A lone leucine sits among aspartates and arginines at a mostly helical site on the target, a TetR family transcriptional regulator from Alphaproteobacteria. The binder is a 91-residue minibinder that faces this site with its second and third helices.

Target sequence: MRITKEQKQENYDRIVATASELFRERGFDGVGVAELMERAGLTHGGFYNHFRSKEELIAESTENGLNETLQRYAGHDVLDVMELYLARDHRDGRGQGCTAAALSCDAARQPETTKAVFAAGIDKLVRALEGGIAQRHASGAGGRAQAIAILAQAVGAIVLSRACPDDSPLADELLDACRADCRDAIENPMRQR

Starting binder sequence: SPNDEKMIKILKKILKAAEKILKDLEESGEPAKNEGERRIFRRIIKILSRIQERFRSIMYKNPGLNPEVAKLMKAVIKTMTEIKDLLFLLM

Predicted structure:
């Protein structure tokens, strides 16, 4: 029985979205194609109707995940974004969180084509953050270097916090300290740190 | 233990209330119309965060905590996370 182009696209979207969540939760190596397809509610053989390899899926789900992060925060005040990003809910909800925070280390071990997808997504996040900071200031203060520093600190805080035991006070301290510093940098972009 | 049974009862009430708030927001939640409404959403998010922090602290300080109590606290935390996510989207 042949499926429609619309059904094929819906199956593709479901596979990619499922993969994005599972890869964030478990890393690229922690997810097998068979389990992924079962979770998507599709046959195991159906994978090869959409993808030539797991590597192709990794690249496409990575792009999807970075776009989801961008879309989640689009249109919101960057201070509100920092409050929710540098928080226990994000730290504890890896599968539902930022792809950059969950998968940057995994992406570093991927082929150059996947790394290019990751870099393009990071660049979009930097530009969105830069724009959001500029919107808060009449002078348009801030710049790309500041946005990069804030993004790197926010991502690093989540990564380090997740490396702590779940009940560790240090896991909270990392989030609190970096949230305060990121917020100060956003509020005072003309000041050197 | 009698203290555990009282805690379970209270947590079930809190969970039921949180689940109702989430359902009402999912069905009837409207985007904030102005900065005053956004400020109210921020205040609610902070209150929920403080409650979640207290529940996490209790579980941390009591490694022998009754498993049903811990399960209910985790469910409350999860439901409050969903409420906060939805409030953020509506801001």
């Amino acid at each position: 029985m042949r499926i429609t182009k619309e059904q094929k696209q819906e199956n593709y979207d479901r596979i990619v979205a499922t993969a994005s969540e599972l890869f964030r939760e478990r890393g690229f190596d922690g997810v097998g194609v068979a389990e992924l397809m079962e979770r998507a509610g599709l046959t195991h053989g159906g994978f090869y109707n959409h993808f030539r390899s797991k590597e192709e899926l990794i690249a496409e789900s990575t792009e999807n995940g970075l776009n989801e992060t961008l879309q989640r925060y689009a249109g919101h005040d960057v201070l509100d974004v920092m409050e929710l990003y540098l928080a226990r809910d994000h730290r504890d909800g890896r599968g539902q969180g930022c792809t950059a925070a969950a998968l940057s280390c995994d992406a570093a071990r991927q082929p150059e084509t996947t790394k290019a997808v990751f870099a393009a997504g990071i660049d979009k996040l930097v530009r969105a953050l830069e724009g959001g900071i500029a919107q808060r200031h009449a002078s348009g203060a801030g710049g790309r270097a500041q946005a990069i520093a804030i993004l790197a600190q926010a991502v690093g805080a989540i990564v380090l916090s997740r490396a702590c035991p779940d009940d560790s006070p240090l896991a909270d301290e990392l989030l609190d300290a970096c949230r305060a510093d990121c917020r100060d940098a956003i509020e005072n972009p003309m000041r050197q740190r | 233990s009698p203290n555990d049974e009282k805690m379970i009862k209270i947590l079930k009430k809190i969970l039921k209330a949180a689940e109702k708030i989430l359902k009402d927001l999912e069905e009837s939640g409207e985007p904030a119309k102005n900065e005053g409404e956004r400020r109210i959403f921020r205040r609610i998010i902070k209150i929920l965060s403080r409650i979640q922090e207290r529940f996490r602290s209790i579980m941390y300080k009591n490694p022998g905590l009754n498993p049903e109590v811990a399960k209910l606290m985790k469910a409350v935390i999860k439901t409050m996370t969903e409420i906060k996510d939805l409030l953020f989207l509506l801001m």

Every structure and every shift in binding described here comes from computation, with nothing measured at the bench. Each variant is made from the baseline, the best design so far, and compared with it.

The K46D variant is predicted to lose much of its affinity for the target. In the starting design, K46 on binder helix 2 only grazes target E83, yet with aspartate there the binder has no reliable placement. Swapping a positive charge for a negative one may set up repulsion with E83 and the acidic surface around it, since so light a contact hardly explains the loss by itself. K46 stays.

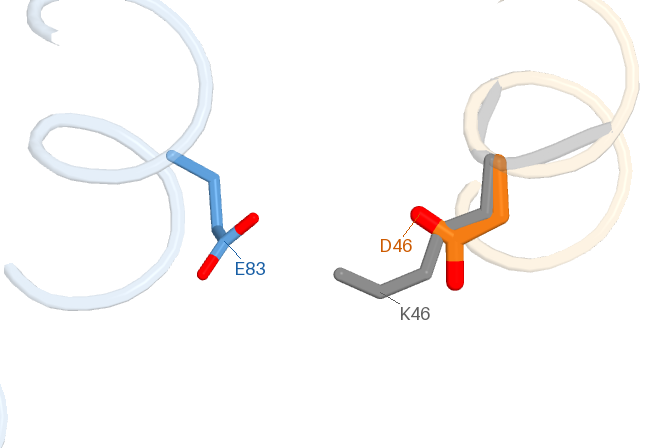
K46D laid onto the earlier design's pose near target E83, with the old side chain in gray, the new one in orange and target residues in blue. The close-ups each come from a single predicted structure, whose polar contacts are dashed; the description keeps to bonds found in a majority of the models.

When R56Q is modeled, the complex is strongly destabilized. R56, on binder helix 2, forms salt bridges with target D89 and D92 and lies against target R88 despite their like charges. The glutamine variant yields no trustworthy bound structure. Glutamine is shorter and neutral, so the likely reading is that the salt bridges are worth far more than any relief from repulsion. The edit is dropped.

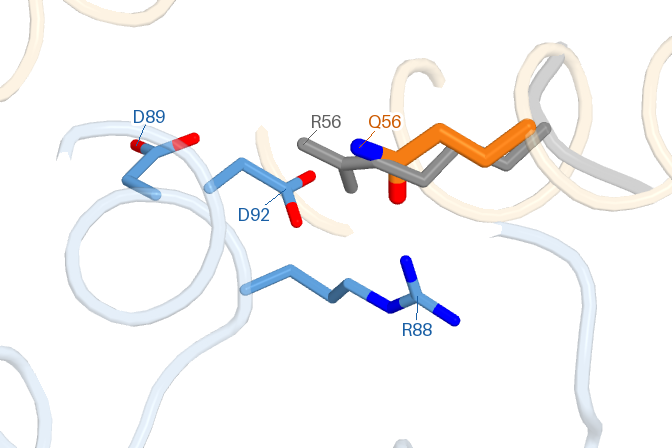
R56Q superimposed on the earlier design's pose, with target R88, D89 and D92.

For the F88K variant, we'd expect binding to be far weaker than the baseline's. F88, on binder helix 3, nestles among target Y73, H76, D80, V81 and L84, and with lysine in its place no bound arrangement can be assigned with confidence. Lysine could in principle pair with D80, but it probably cannot replace a broad nonpolar ring against the valine, leucine and aromatic side chains. The starting design remains the baseline.

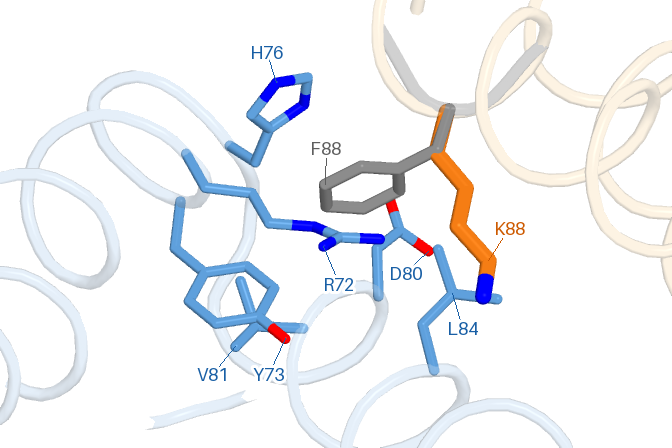
F88K laid onto the earlier design's pose, among target R72, Y73, H76, D80, V81 and L84.

Y60R seems to enhance predicted affinity. The tyrosine, on binder helix 2, rests against target D167 and P169, whereas the arginine makes only glancing contact with target D167 and D172. A positive charge near these carboxylates plausibly helps through longer-range attraction, although no salt bridge appears in this model to confirm it. Y60R is carried forward.

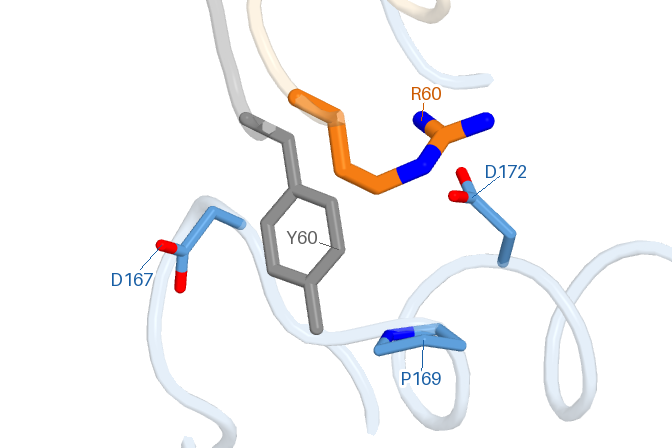
Y60R beside target D167, P169 and D172.

For the D85M variant, the computed strength of binding grows substantially. D85, on binder helix 3, makes a salt bridge with target R72. Methionine gives that up, lies along R72 and also reaches target L84. An exposed salt bridge often earns little because water competes for both partners, so covering the leucine and the nonpolar stem of the arginine may be the better trade. The baseline becomes Y60R+D85M.

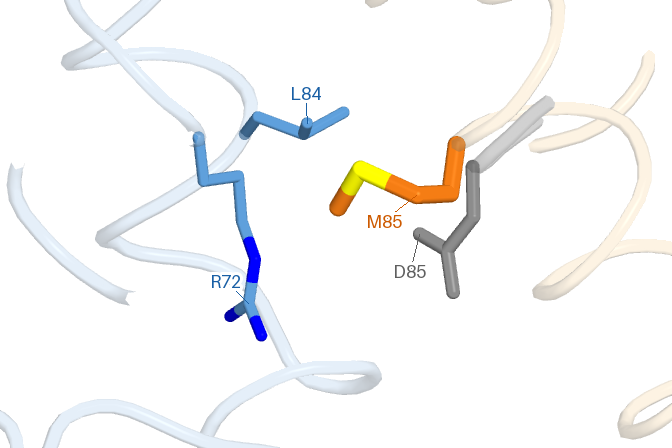
D85M with target R72 and L84.

The I45M variant is predicted to keep about the affinity of the baseline. I45, on binder helix 2, has no lasting contact with the target, and methionine just brushes target L84. That touch probably buries too little surface to matter, and the edit is not kept.

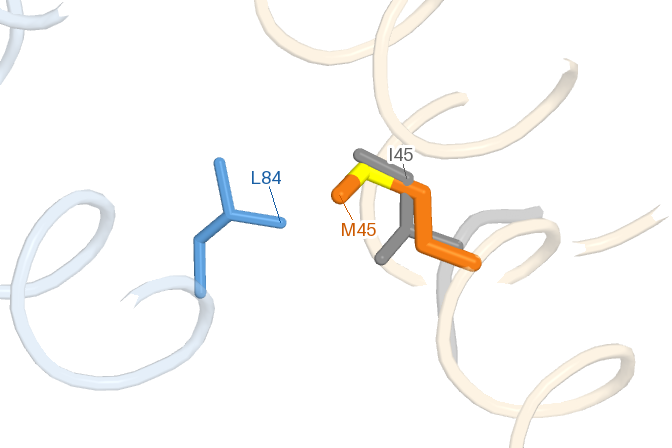
I45M near target L84.

When R42N is modeled, the complex is destabilized. R42, on binder helix 2, leans on target D80 and forms a salt bridge with it, while asparagine offers only a hydrogen bond. Elsewhere, binder R60 gains a salt bridge with target D172, which does not make up the difference. D80 appears to be better served by a long, charged partner than by a short, neutral one, so R42 stays.

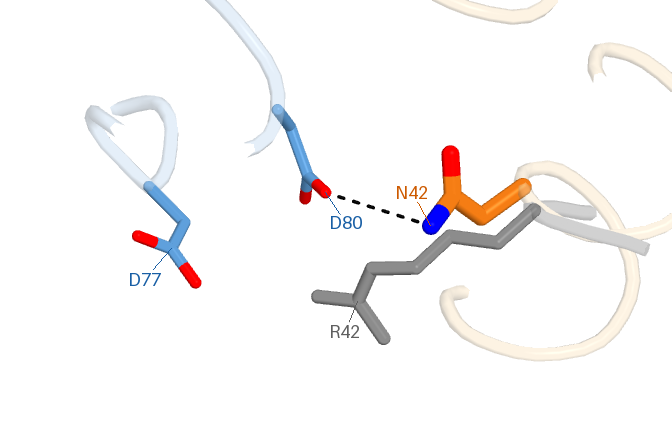
R42N with target D77 and D80.

For the M85A variant, we'd expect weaker binding than the baseline's. Cutting the binder's methionine back to a methyl group removes its contacts with target R72 and L84 and leaves nothing steady in their place. This suggests that methionine contributes through its own packing, beyond any benefit of removing the original negative charge. M85 is retained.

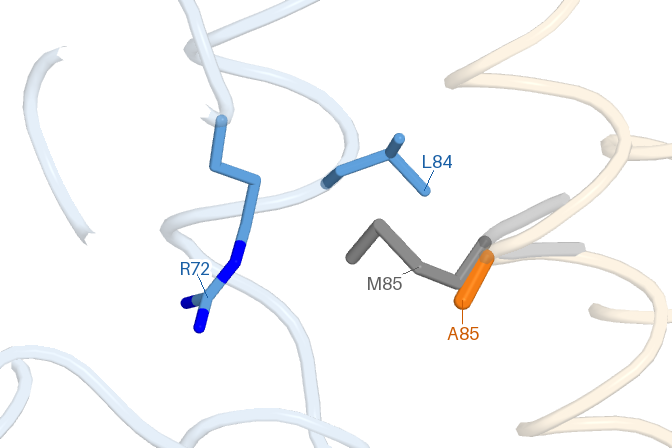
M85A with target R72 and L84.

M85Y seems to diminish modeled affinity. Tyrosine at this binder position still lies against target R72 but loses target L84. The ring has ample nonpolar surface, so shape is the more likely problem: a rigid, flat group may be unable to follow the path that a flexible methionine takes to the leucine. The baseline is unchanged.

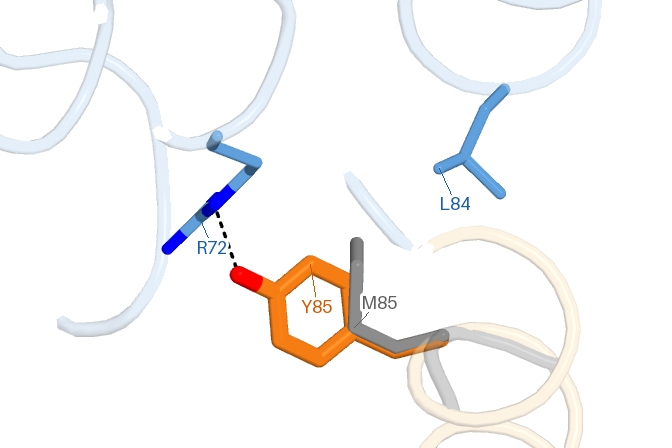
M85Y beside target R72 and L84.

For the F88M variant, the predicted strength of binding shrinks sharply. Methionine preserves the backbone hydrogen bond that binder F88 makes with target H76 in the baseline, and it still touches target H76, V81 and L84. However, contact with target Y73 and D80 is gone, and binder M85 also loses its hold on L84. Being hydrophobic is apparently not enough here. The ring may both fill out the patch and support the packing of its neighbor, and F88 stays.

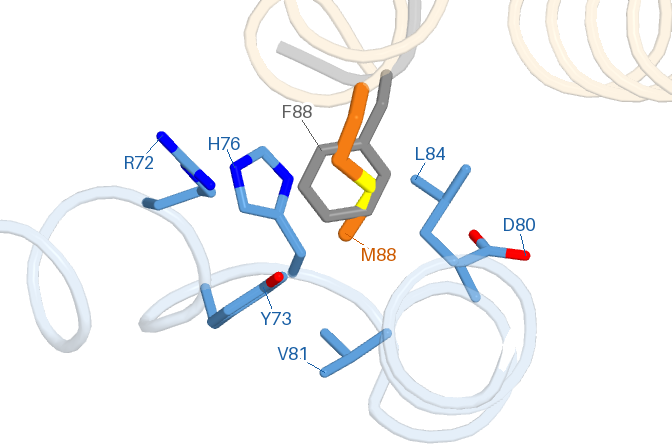
F88M among target R72, Y73, H76, D80, V81 and L84.

The T81A variant is predicted to gain affinity for the target. T81, on binder helix 3, sits against target D89 and hydrogen-bonds to it, while alanine keeps the contact without the bond. The contacts alone do not explain the gain. Alanine favors a helix more than threonine does, and D89 has other polar partners in binder Q52, R56 and K84, so the hydroxyl may be dispensable. The baseline becomes Y60R+T81A+D85M.

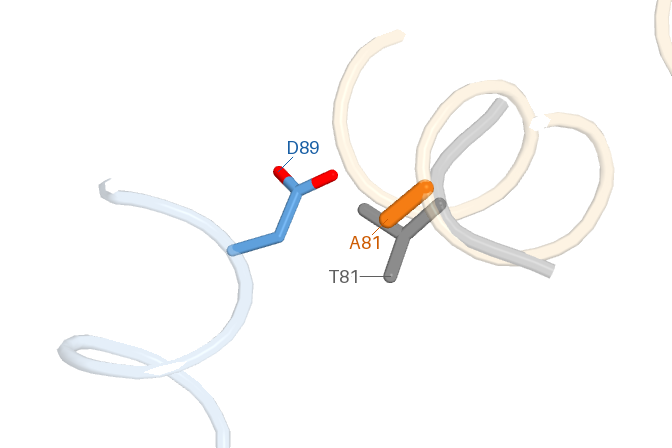
T81A next to target D89.

When Q52L is modeled, the complex is greatly destabilized. Q52, on binder helix 2, donates a hydrogen bond to target D89, which leucine can only skim. Binder R60 also ends up near the like charge of target R88. Leucine probably leaves part of the carboxylate without a polar partner, and the new repulsion may add to the cost. Set beside T81A, this suggests that hydrogen bonds to the same residue can differ widely in value. Q52 is retained.

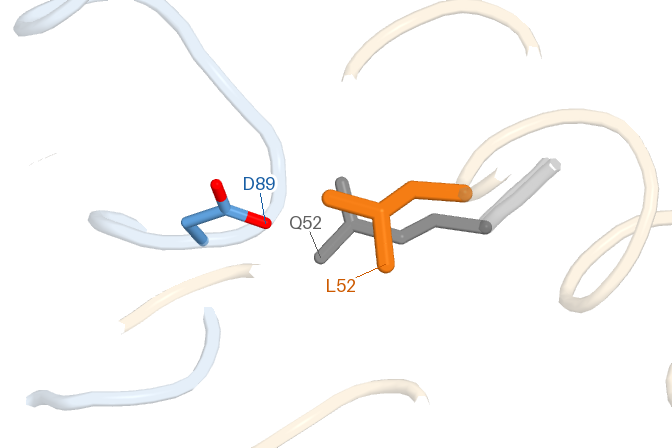
Q52L next to target D89.

For I45M, now made on the baseline that includes T81A, we'd expect binding on par with that baseline's. This time the binder's isoleucine and the methionine replacing it both make faint contact with target L84. Exchanging one nonpolar side chain for another at the fringe of the interface appears to change little, and I45 stays.

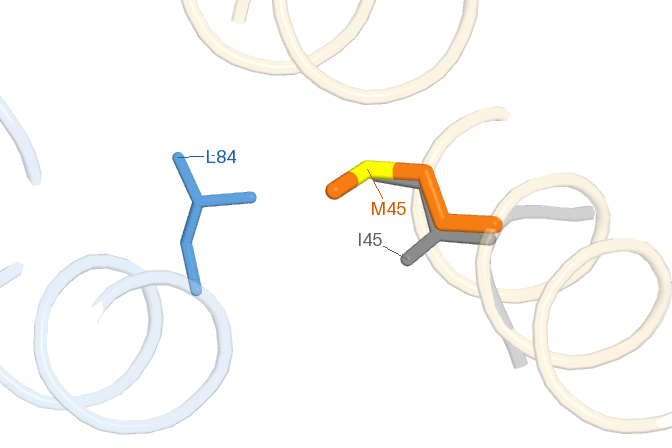
I45M shown with target L84.

M85W seems to reduce computed affinity. Like tyrosine, tryptophan at this binder position holds on to target R72 and gives up target L84. The larger ring does not recover the leucine contact, which supports the inference that fit matters more here than bulk. The edit is dropped.

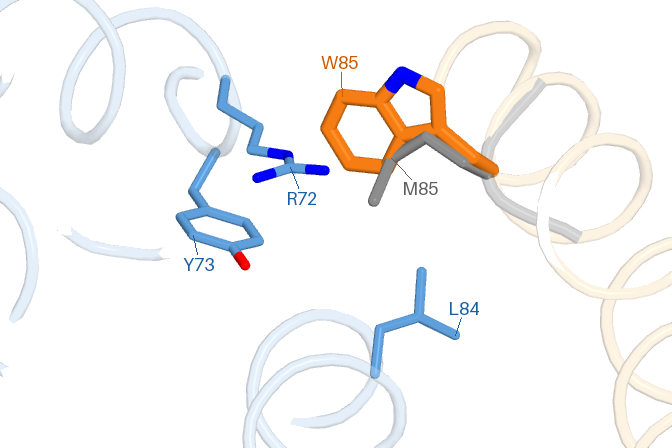
M85W with target R72, Y73 and L84.

For the F41Y variant, the predicted strength of binding persists at about the baseline's level. Neither ring at this position on binder helix 2 stays in contact with the target. The neighboring binder R42 picks up a salt bridge with target D77, but no clear benefit follows, and the edit is not kept.

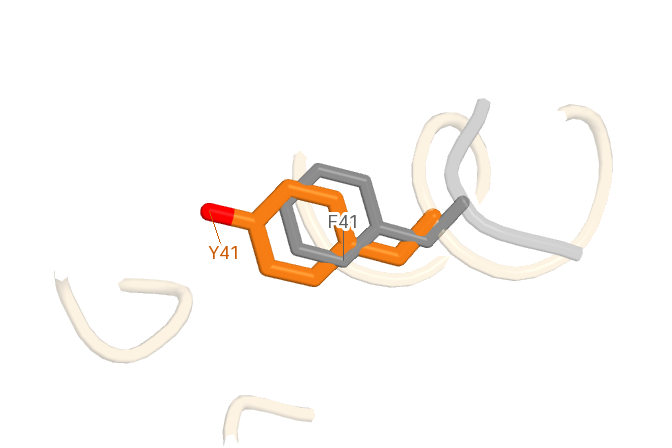
F41Y, with no target residue close enough to be drawn.

The best design overall is Y60R+T81A+D85M. It is predicted to bind far better than the starting design, and its interface is modeled with confidence.

Final binder sequence: SPNDEKMIKILKKILKAAEKILKDLEESGEPAKNEGERRIFRRIIKILSRIQERFRSIMRKNPGLNPEVAKLMKAVIKTMAEIKMLLFLLM

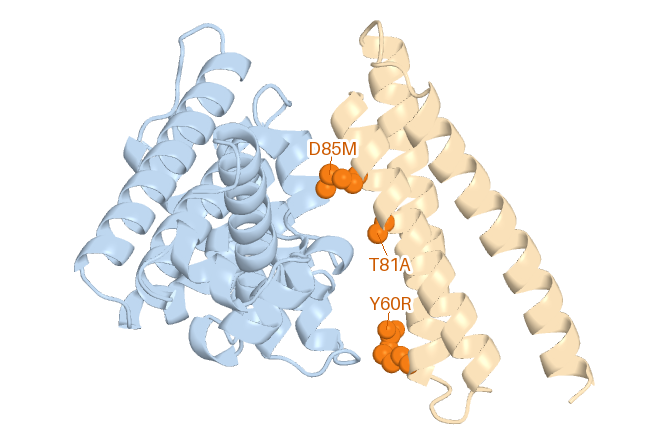
The whole final complex, with the target in pale blue, the binder in pale orange and the side chains changed by Y60R+T81A+D85M as orange spheres.

The predictions favor a binder that covers the nonpolar patch around target L84 closely and meets the surrounding aspartates with positive or hydrogen-bonding side chains. On binder helix 3, that means phenylalanine at 88 to span target Y73, H76, D80, V81 and L84, and a flexible methionine at 85 to reach both target R72 and L84. Around target D89, the favored binder residues are a hydrogen-bonding glutamine at 52, an arginine at 56 that also pairs with target D92, and a small alanine at 81. Binder K84 forms a salt bridge there too, though no variant tests it. Positive charge is also preferred at binder 42, facing target D80, at 46, near target E83, and at 60, near target D167 and D172. Binder positions 41 and 45 tolerate the conservative edits tried without gaining from them.

On the binder, the predictions argue against an acid at 46, shorter neutral side chains at 42 or 56, and a nonpolar one at 52. They also disfavor trading the ring at 88 for a flexible chain, or giving 85 an acidic, very small or aromatic side chain that fails to reach the target's leucine.